Designing a nanobody against bacterial ribosomal protein uS11

The chemical problem at this site on uS11, a protein of the bacterial small ribosomal subunit, was its mixed character. Aromatic and aliphatic side chains sat among small hydroxyls and scattered charges, so a binder had to cover nonpolar surface without leaving polar groups unpaired.

Target sequence: MARPQRTRRDRRTARKEKKNVPTGQVHIHASFNNTIVTITDLQGNTLCWASSGSAGFKGSRKSTPFAGQLAAQSAAQTARADFNMREVDVFVKGPGPGRESSVRSVQAAGLIVRSITDITPLPHNGCRPPKKRRV

Starting nanobody (VHH): EVQLVESGGGLVQPGGSLRLSCAASGRTSSISSMGWFRQAPGQEREFVALIVLSDGDTDYSDSAKGRFTISRDNAKNTVYLQMNSLKPEDTGVYFCAAEVLDRRLSNYWGQGTQVTVSS

In silico complex, binder last:
């Protein structure tokens, strides 16, 4: 586990006291096109987030299980390093390809998963796949 | 470090439009993605839109798709959120966010700009 880096950065140049959030929530938005993983405290206040877009920063496609895995790994590692998070309740929304890989990555990054709740609305009218116009 | 400053919020009637801006300063060359989140009172901050700075690729939440467009101005390290067909449920504080790749992932946030959609 990474040691807190002191250092340098925070969200504002002013002092912001370091938060210690040992129990939090992981919110996984797994749409057909992307996976967004957001880490919150138990009140739902966002602490950090990662996207499958970051996983595609090196030219990879964002709509793969691997991209979702990287998003979840990055967010979970940050939660552990910056907020001393140890355990989480996981909320998953969406049927996208990064859905299961993201949950597994949260566990693999060392967060204890207390519960997993699927909050996906039951799709009936289906979302159309986005047009492929990315270049 | 990265500082983010949002602008462009305001009051608008349902069906109206707003354009939010977020100017990034500081170590902006490290930013891999920028995006927008929103938060209504008493609710969690939810993802709205993302743009990947290396290739300009974009992503949206289900509620934003088709109505909102994220874009950027490469020369100014500024991203925009064009919000069309606004609904009362879009009301909230909109936060600009930046995803920075360093030896590990770090997030930066602006202070937020209020958007109110009300008749």
């Amino acid at each position: 586990m990474a040691r807190p880096q002191r250092t340098r950065r925070d969200r504002r140049t002013a002092r912001k006291e370091k938060k210690n959030v040992p129990t939090g929530q992981v919110h996984i938005h797994a749409s057909f096109n992307n996976t967004i993983v957001t880490i919150t405290d138990l009140q739902g206040n966002t602490l950090c987030w990662a996207s499958s877009g970051s996983a595609g920063f090196k030219g990879s496609r964002k709509s793969t299980p691997f991209a979702g895995q990287l998003a979840a790994q990055s967010a979970a590692q940050t939660a552990r390093a910056d907020f001393n998070m140890r355990e989480v309740d996981v909320f998953v929304k969406g049927p996208g390809p990064g859905r299961e890989s993201s949950v597994r990555s949260v566990q693999a990054a060392g967060l204890i998963v207390r519960s997993i709740t699927d909050i996906t609305p039951l799709p009936h009218n289906g979302c159309r796949p986005p047009k492929k116009r990315r270049v | 470090e990265v500082q983010l400053v949002e602008s462009g919020g305001g009051l608008v009637q349902p069906g109206g439009s707003l354009r939010l801006s977020c100017a990034a300063s500081g170590r902006t060359s490290s930013i891999s993605s920028m995006g927008w989140f929103r938060q209504a009172p008493g609710q969690e901050r939810e993802f709205v839109a993302l743009i990947v700075l290396s290739d300009g690729d974009t992503d949206y939440s289900d509620s934003a798709k088709g109505r909102f467009t994220i874009s950027r101005d490469n020369a100014k390290n500024t991203v925009y959120l064009q919000m069309n067909s606004l609904k009362p449920e879009d009301t909230g504080v909109y936060f600009c966010a930046a995803e920075v790749l360093d030896r590990r992932l770090s997030n930066y946030w602006g202070q937020g700009t209020q958007v109110t959609v009300s008749s």

All structures and binding outcomes here were computed predictions, and none was measured. Residues are numbered sequentially along each chain, without an antibody numbering scheme.

1. S33→T/N107→Y/Y108→H sharply weakened predicted affinity relative to the starting design. In the binder's CDR3, N107 had rested against target C48 and W49 and hydrogen-bonded to the W49 backbone. Binder S33 (CDR1) had only grazed target S51 and S54, and Y108 (CDR3) had no consistent contact. The variant gave no reliable pose. Losing the backbone bond was a plausible cause, though the three mutations were not separated.

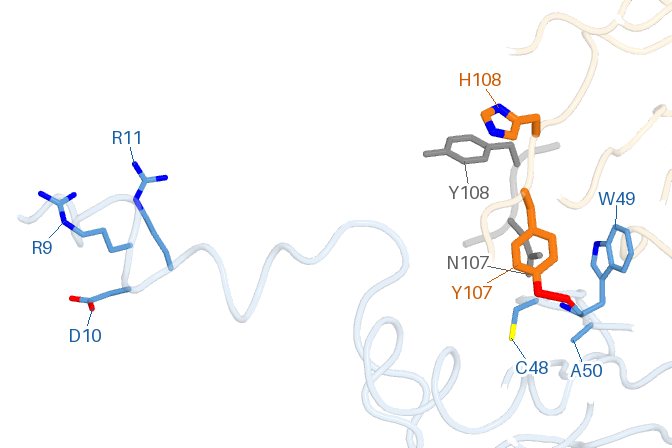
N107→Y/Y108→H near target R9, D10, R11, C48, W49 and A50, with old side chains gray, new ones orange and target residues blue. Throughout, dashed lines are the polar contacts of just the one model drawn; the text goes by what most predictions agree on, which may be fewer bonds.

2. According to the prediction, D57→E/R104→G bound about as well as the working design, which stayed unchanged. At CDR2 position 57, glutamate preserved aspartate's packing and salt bridge with target K62. Glycine in CDR3 gave up the salt bridge from R104 to target D82. The pose shifted, adding contacts from binder S32, L50 and E99 to target S54, I36 and S51, respectively. Either the lost bridge contributed little or the other changes offset it.

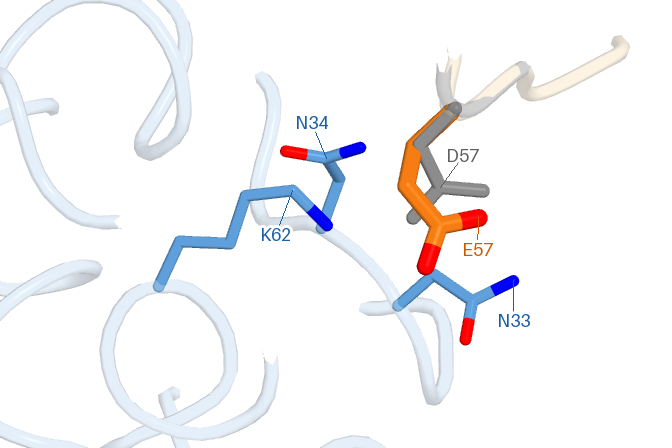
D57→E beside target N33, N34 and K62, with the old binder overlaid on the new pose.

3. The L50→N/Y108→D variant lost predicted affinity and was dropped. Binder L50 in CDR2 had lain against target W49, whereas Y108 had no regular partner. No dependable pose emerged. A polar amide probably covered the indole less well than leucine, although the added charge at 108 could also have mattered.

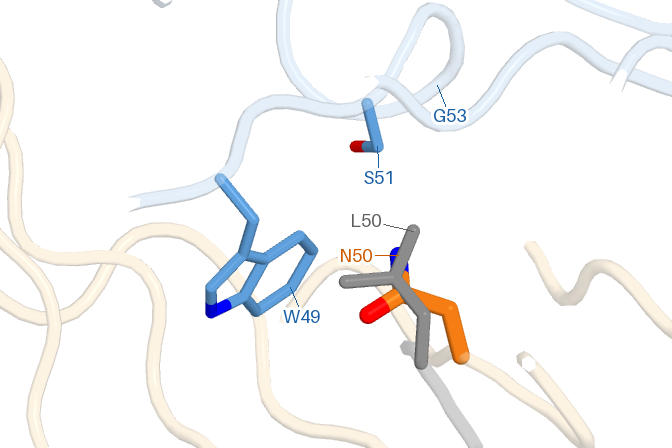
L50→N with target W49, S51 and G53.

4. Modelling placed S33→Y/R104→N far below the working design. Binder S33 had sat at the edge of target S51 and S54, and R104 had paired with target D82. The replacements could not be placed with confidence. Since variant 2 had tolerated losing that salt bridge, crowding by the much larger tyrosine was the likelier explanation.

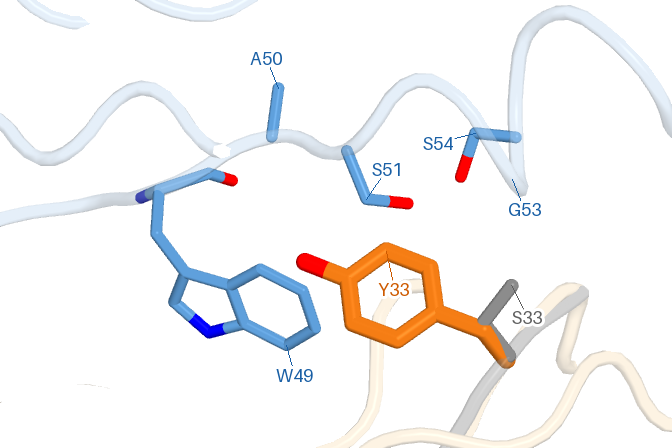
S33→Y overlaid on the earlier design's pose, near target W49, A50, S51, G53 and S54.

5. L50→Q/V52→N/Y108→D lowered the expected affinity and was not kept. Binder L50 and V52 had covered target W49 and G53, and the variant's own contacts were uncertain. As in variant 3, an amide at 50 came with aspartate at the noncontacting position 108, so lost nonpolar packing remained a reasonable but unisolated cause.

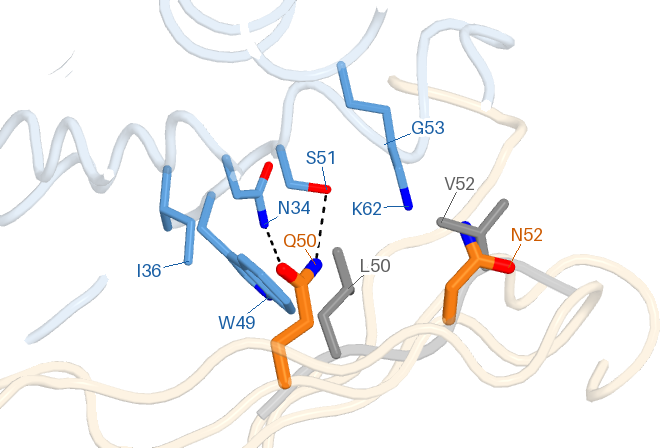
L50→Q/V52→N among target N34, I36, W49, S51, G53 and K62.

6. T58→W/E99→L was predicted to bind far worse than the working design. Binder E99 in CDR3 had leaned on target W49 while hydrogen-bonding to S51, its backbone, and S54. Binder T58 in CDR2 had made no lasting contact. No trustworthy pose resulted. Leucine's side chain cannot accept hydrogen bonds, which could explain the loss, though the bulky tryptophan may have contributed.

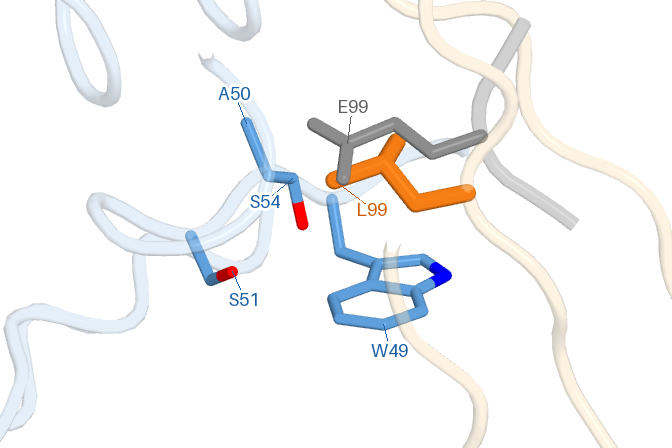
E99→L facing target W49, A50, S51 and S54.

7. The N107→D variant lost a great deal of predicted affinity. Binder N107 had touched target C48 and W49 and bonded to the W49 backbone, and with aspartate no convincing pose remained. This single mutation preserved size but exchanged the amide's hydrogen-bond donor for a negative charge. The position therefore seemed to need that donor, to disfavor a partly buried charge, or both.

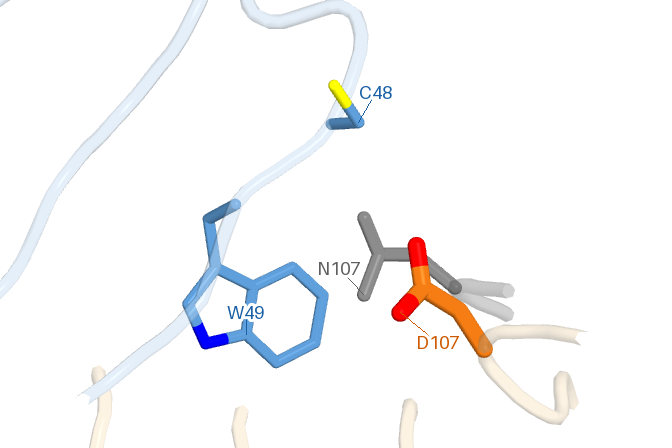
N107→D next to target C48 and W49.

8. The calculation put L50→D/D59→A far below the working design, still the starting sequence. These CDR2 residues had contacted target W49 and N34, respectively, and the variant had no well-defined pose. Stripping water from a carboxylate beside an indole would probably be costly, but the effect of shortening D59 could not be separated out.

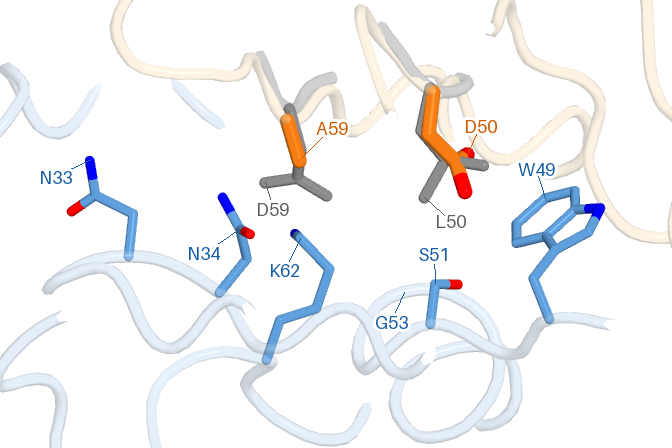
L50→D/D59→A overlaid on the earlier design's pose, near target N33, N34, W49, S51, G53 and K62.

9. L50→I/V52→T improved predicted affinity and became the working design. Binder I50 kept the contact with target W49 and also reached I36, while T52 retained target G53 and added K62. The pose shifted, bringing hydrogen bonds from binder S33 to target S51 and from binder D59 to target H29, plus packing of binder E99 against S51. Unlike the earlier replacements at 50, isoleucine changed shape while staying nonpolar. That may have improved the fit, but the gain belonged to the pair.

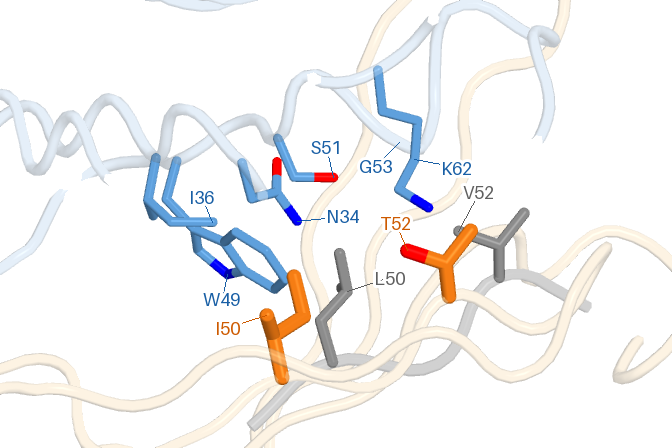
L50→I/V52→T with target N34, I36, W49, S51, G53 and K62.

10. In the prediction, G35→A bound better than the working design, and it was carried forward. Glycine at this CDR1 position had made no stable contact, whereas alanine's methyl group met target W49. It probably filled a small gap beside the ring, and may also have stiffened the binder's backbone.

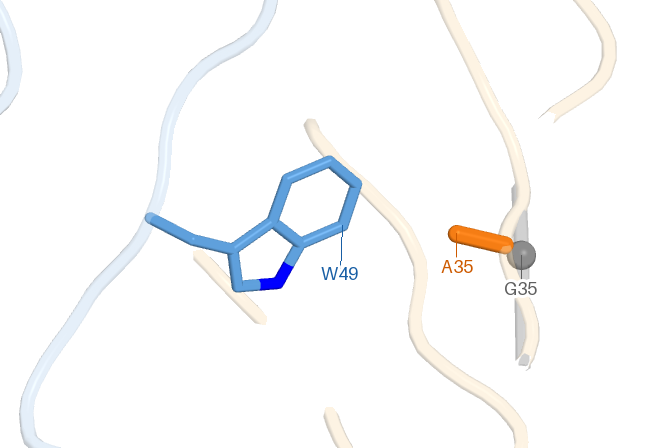
G35→A beside target W49.

11. The S32→A/E99→P variant suffered a large drop in computed affinity and was discarded. Binder S32 in CDR1 had hydrogen-bonded to target S54. Binder E99 had lain along target W49, A50 and S51, bonding to S51 and S54. The new pose was unreliable. Both mutations removed hydrogen-bonding groups, and proline may also have distorted CDR3. Like variant 6, this implicated the glutamate without isolating it.

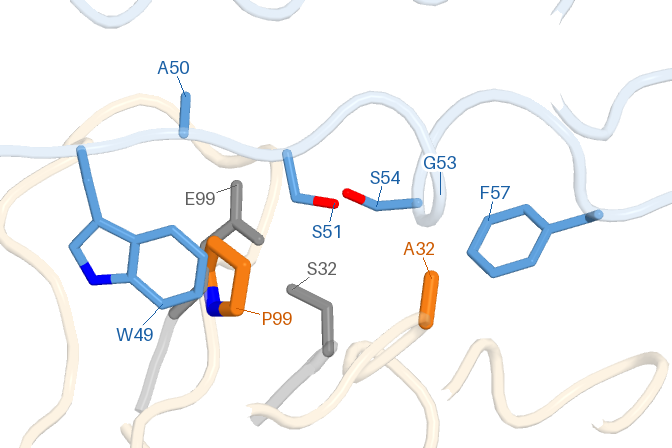
S32→A/E99→P near target W49, A50, S51, G53, S54 and F57.

12. Modelling ranked S33→A/A35→G/I50→L below the working design. Binder A33 lost serine's faint contact with target S51 and S54, and G35 no longer reached target W49. Leucine at 50 still touched both target I36 and W49. Given variant 10, removing the methyl at 35 was the most likely cause.

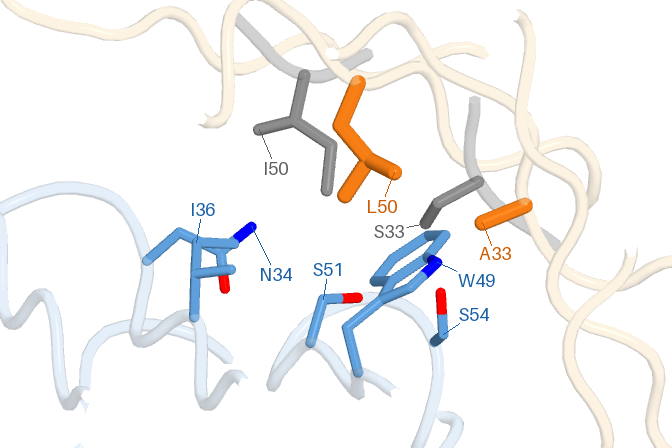
S33→A/I50→L with target N34, I36, W49, S51 and S54.

13. D59→H weakened predicted affinity, so aspartate stayed. Binder D59 had hydrogen-bonded to target H29 and S31 and rested against N34, whereas histidine settled on target I36. Framework contacts from binder R45 to target T46 and from binder F47 to target H29 also disappeared. A compact carboxylate apparently suited this polar patch better than a ring.

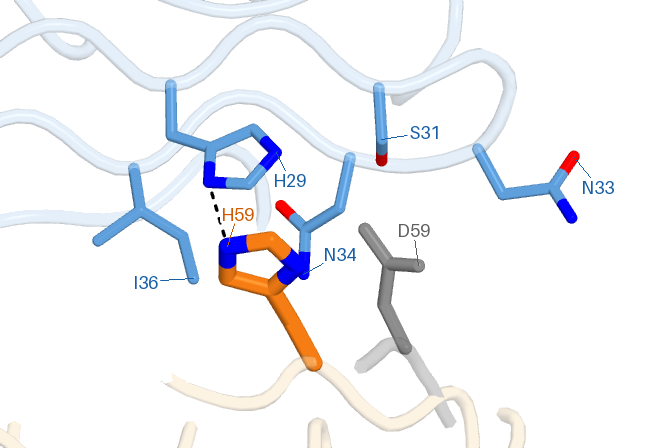
D59→H among target H29, S31, N33, N34 and I36.

14. S32→D/D57→G/L101→K was predicted to bind better than the working design and replaced it. In CDR3, L101 had only brushed target S54 and S74, but lysine lay against S74 and hydrogen-bonded to it. Binder D32 touched target S54 without serine's hydrogen bond, and G57 gave up the salt bridge to target K62. Elsewhere, binder T52 gained a hydrogen bond to K62 and binder D55 gained one to the target G59 backbone, while binder R45 left target T46. The new polar contacts may together have outweighed the losses.

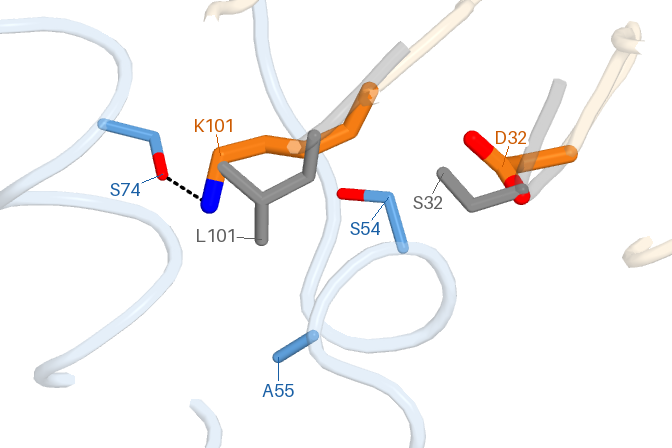
S32→D/L101→K near target S54, A55 and S74.

15. The L53→I/D102→L/R103→P variant gained predicted affinity and was kept. None of these positions, 53 in CDR2 and the others in CDR3, contacted the target consistently before or after, so direct contacts did not explain the gain. Binder K101 acquired hydrogen bonds to the target backbone at S51 and G53 and packed against S54, as binder D32 and E99 lost their S54 contacts. Loop reshaping, perhaps involving the proline, was one possible reason.

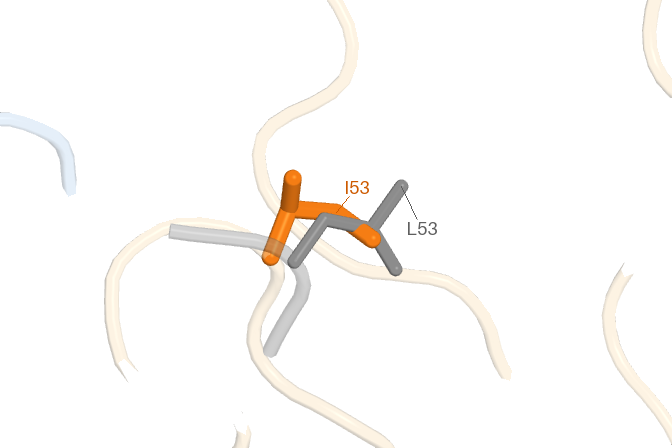
L53→I, with no target residue close enough to be drawn.

Variant 15 was the best design overall, with far better predicted binding than the start and a confidently modelled interface. It carried S32→D/G35→A/L50→I/V52→T/L53→I/D57→G/L101→K/D102→L/R103→P.

Final sequence: EVQLVESGGGLVQPGGSLRLSCAASGRTSSIDSMAWFRQAPGQEREFVAIITISDGGTDYSDSAKGRFTISRDNAKNTVYLQMNSLKPEDTGVYFCAAEVKLPRLSNYWGQGTQVTVSS

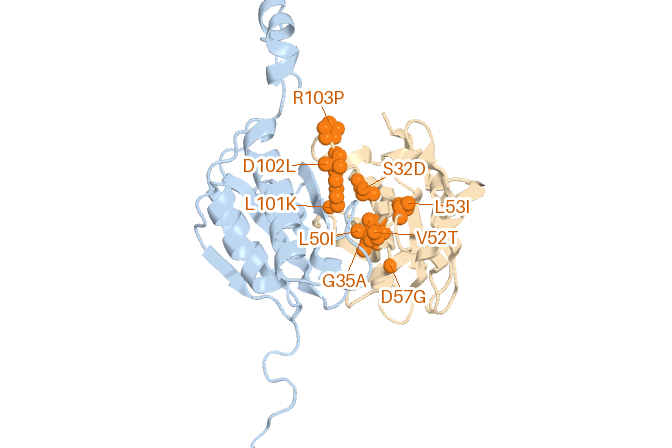
The final complex, with the target pale blue, the binder pale orange and side chains that differ from the start as orange spheres.

Above all, the predictions favored a close, largely nonpolar enclosure of target W49, supplied by binder A35, F37, I50, A97 and W109, with F47 and I50 also covering target I36. A methyl at 35 and a branched hydrocarbon at 50 suited this core.

Around it, they favored specific polar partners: an amide at binder 107 for the target W49 backbone, glutamate at 99 for target S51, and aspartate at 59 for target H29 and S31. Binder T52 and K101 also engaged the target, though each arrived with other mutations. The salt bridges from binder 57 and 104 seemed negotiable, and binder D55 paired with target K62 in the final model.

The clearest things to avoid were aspartate at 107, histidine at 59 and glycine at 35. On the weaker evidence of combined mutations, the predictions also disfavored polar or charged residues at 50, tyrosine at 33 or 107, and nonpolar replacements for E99.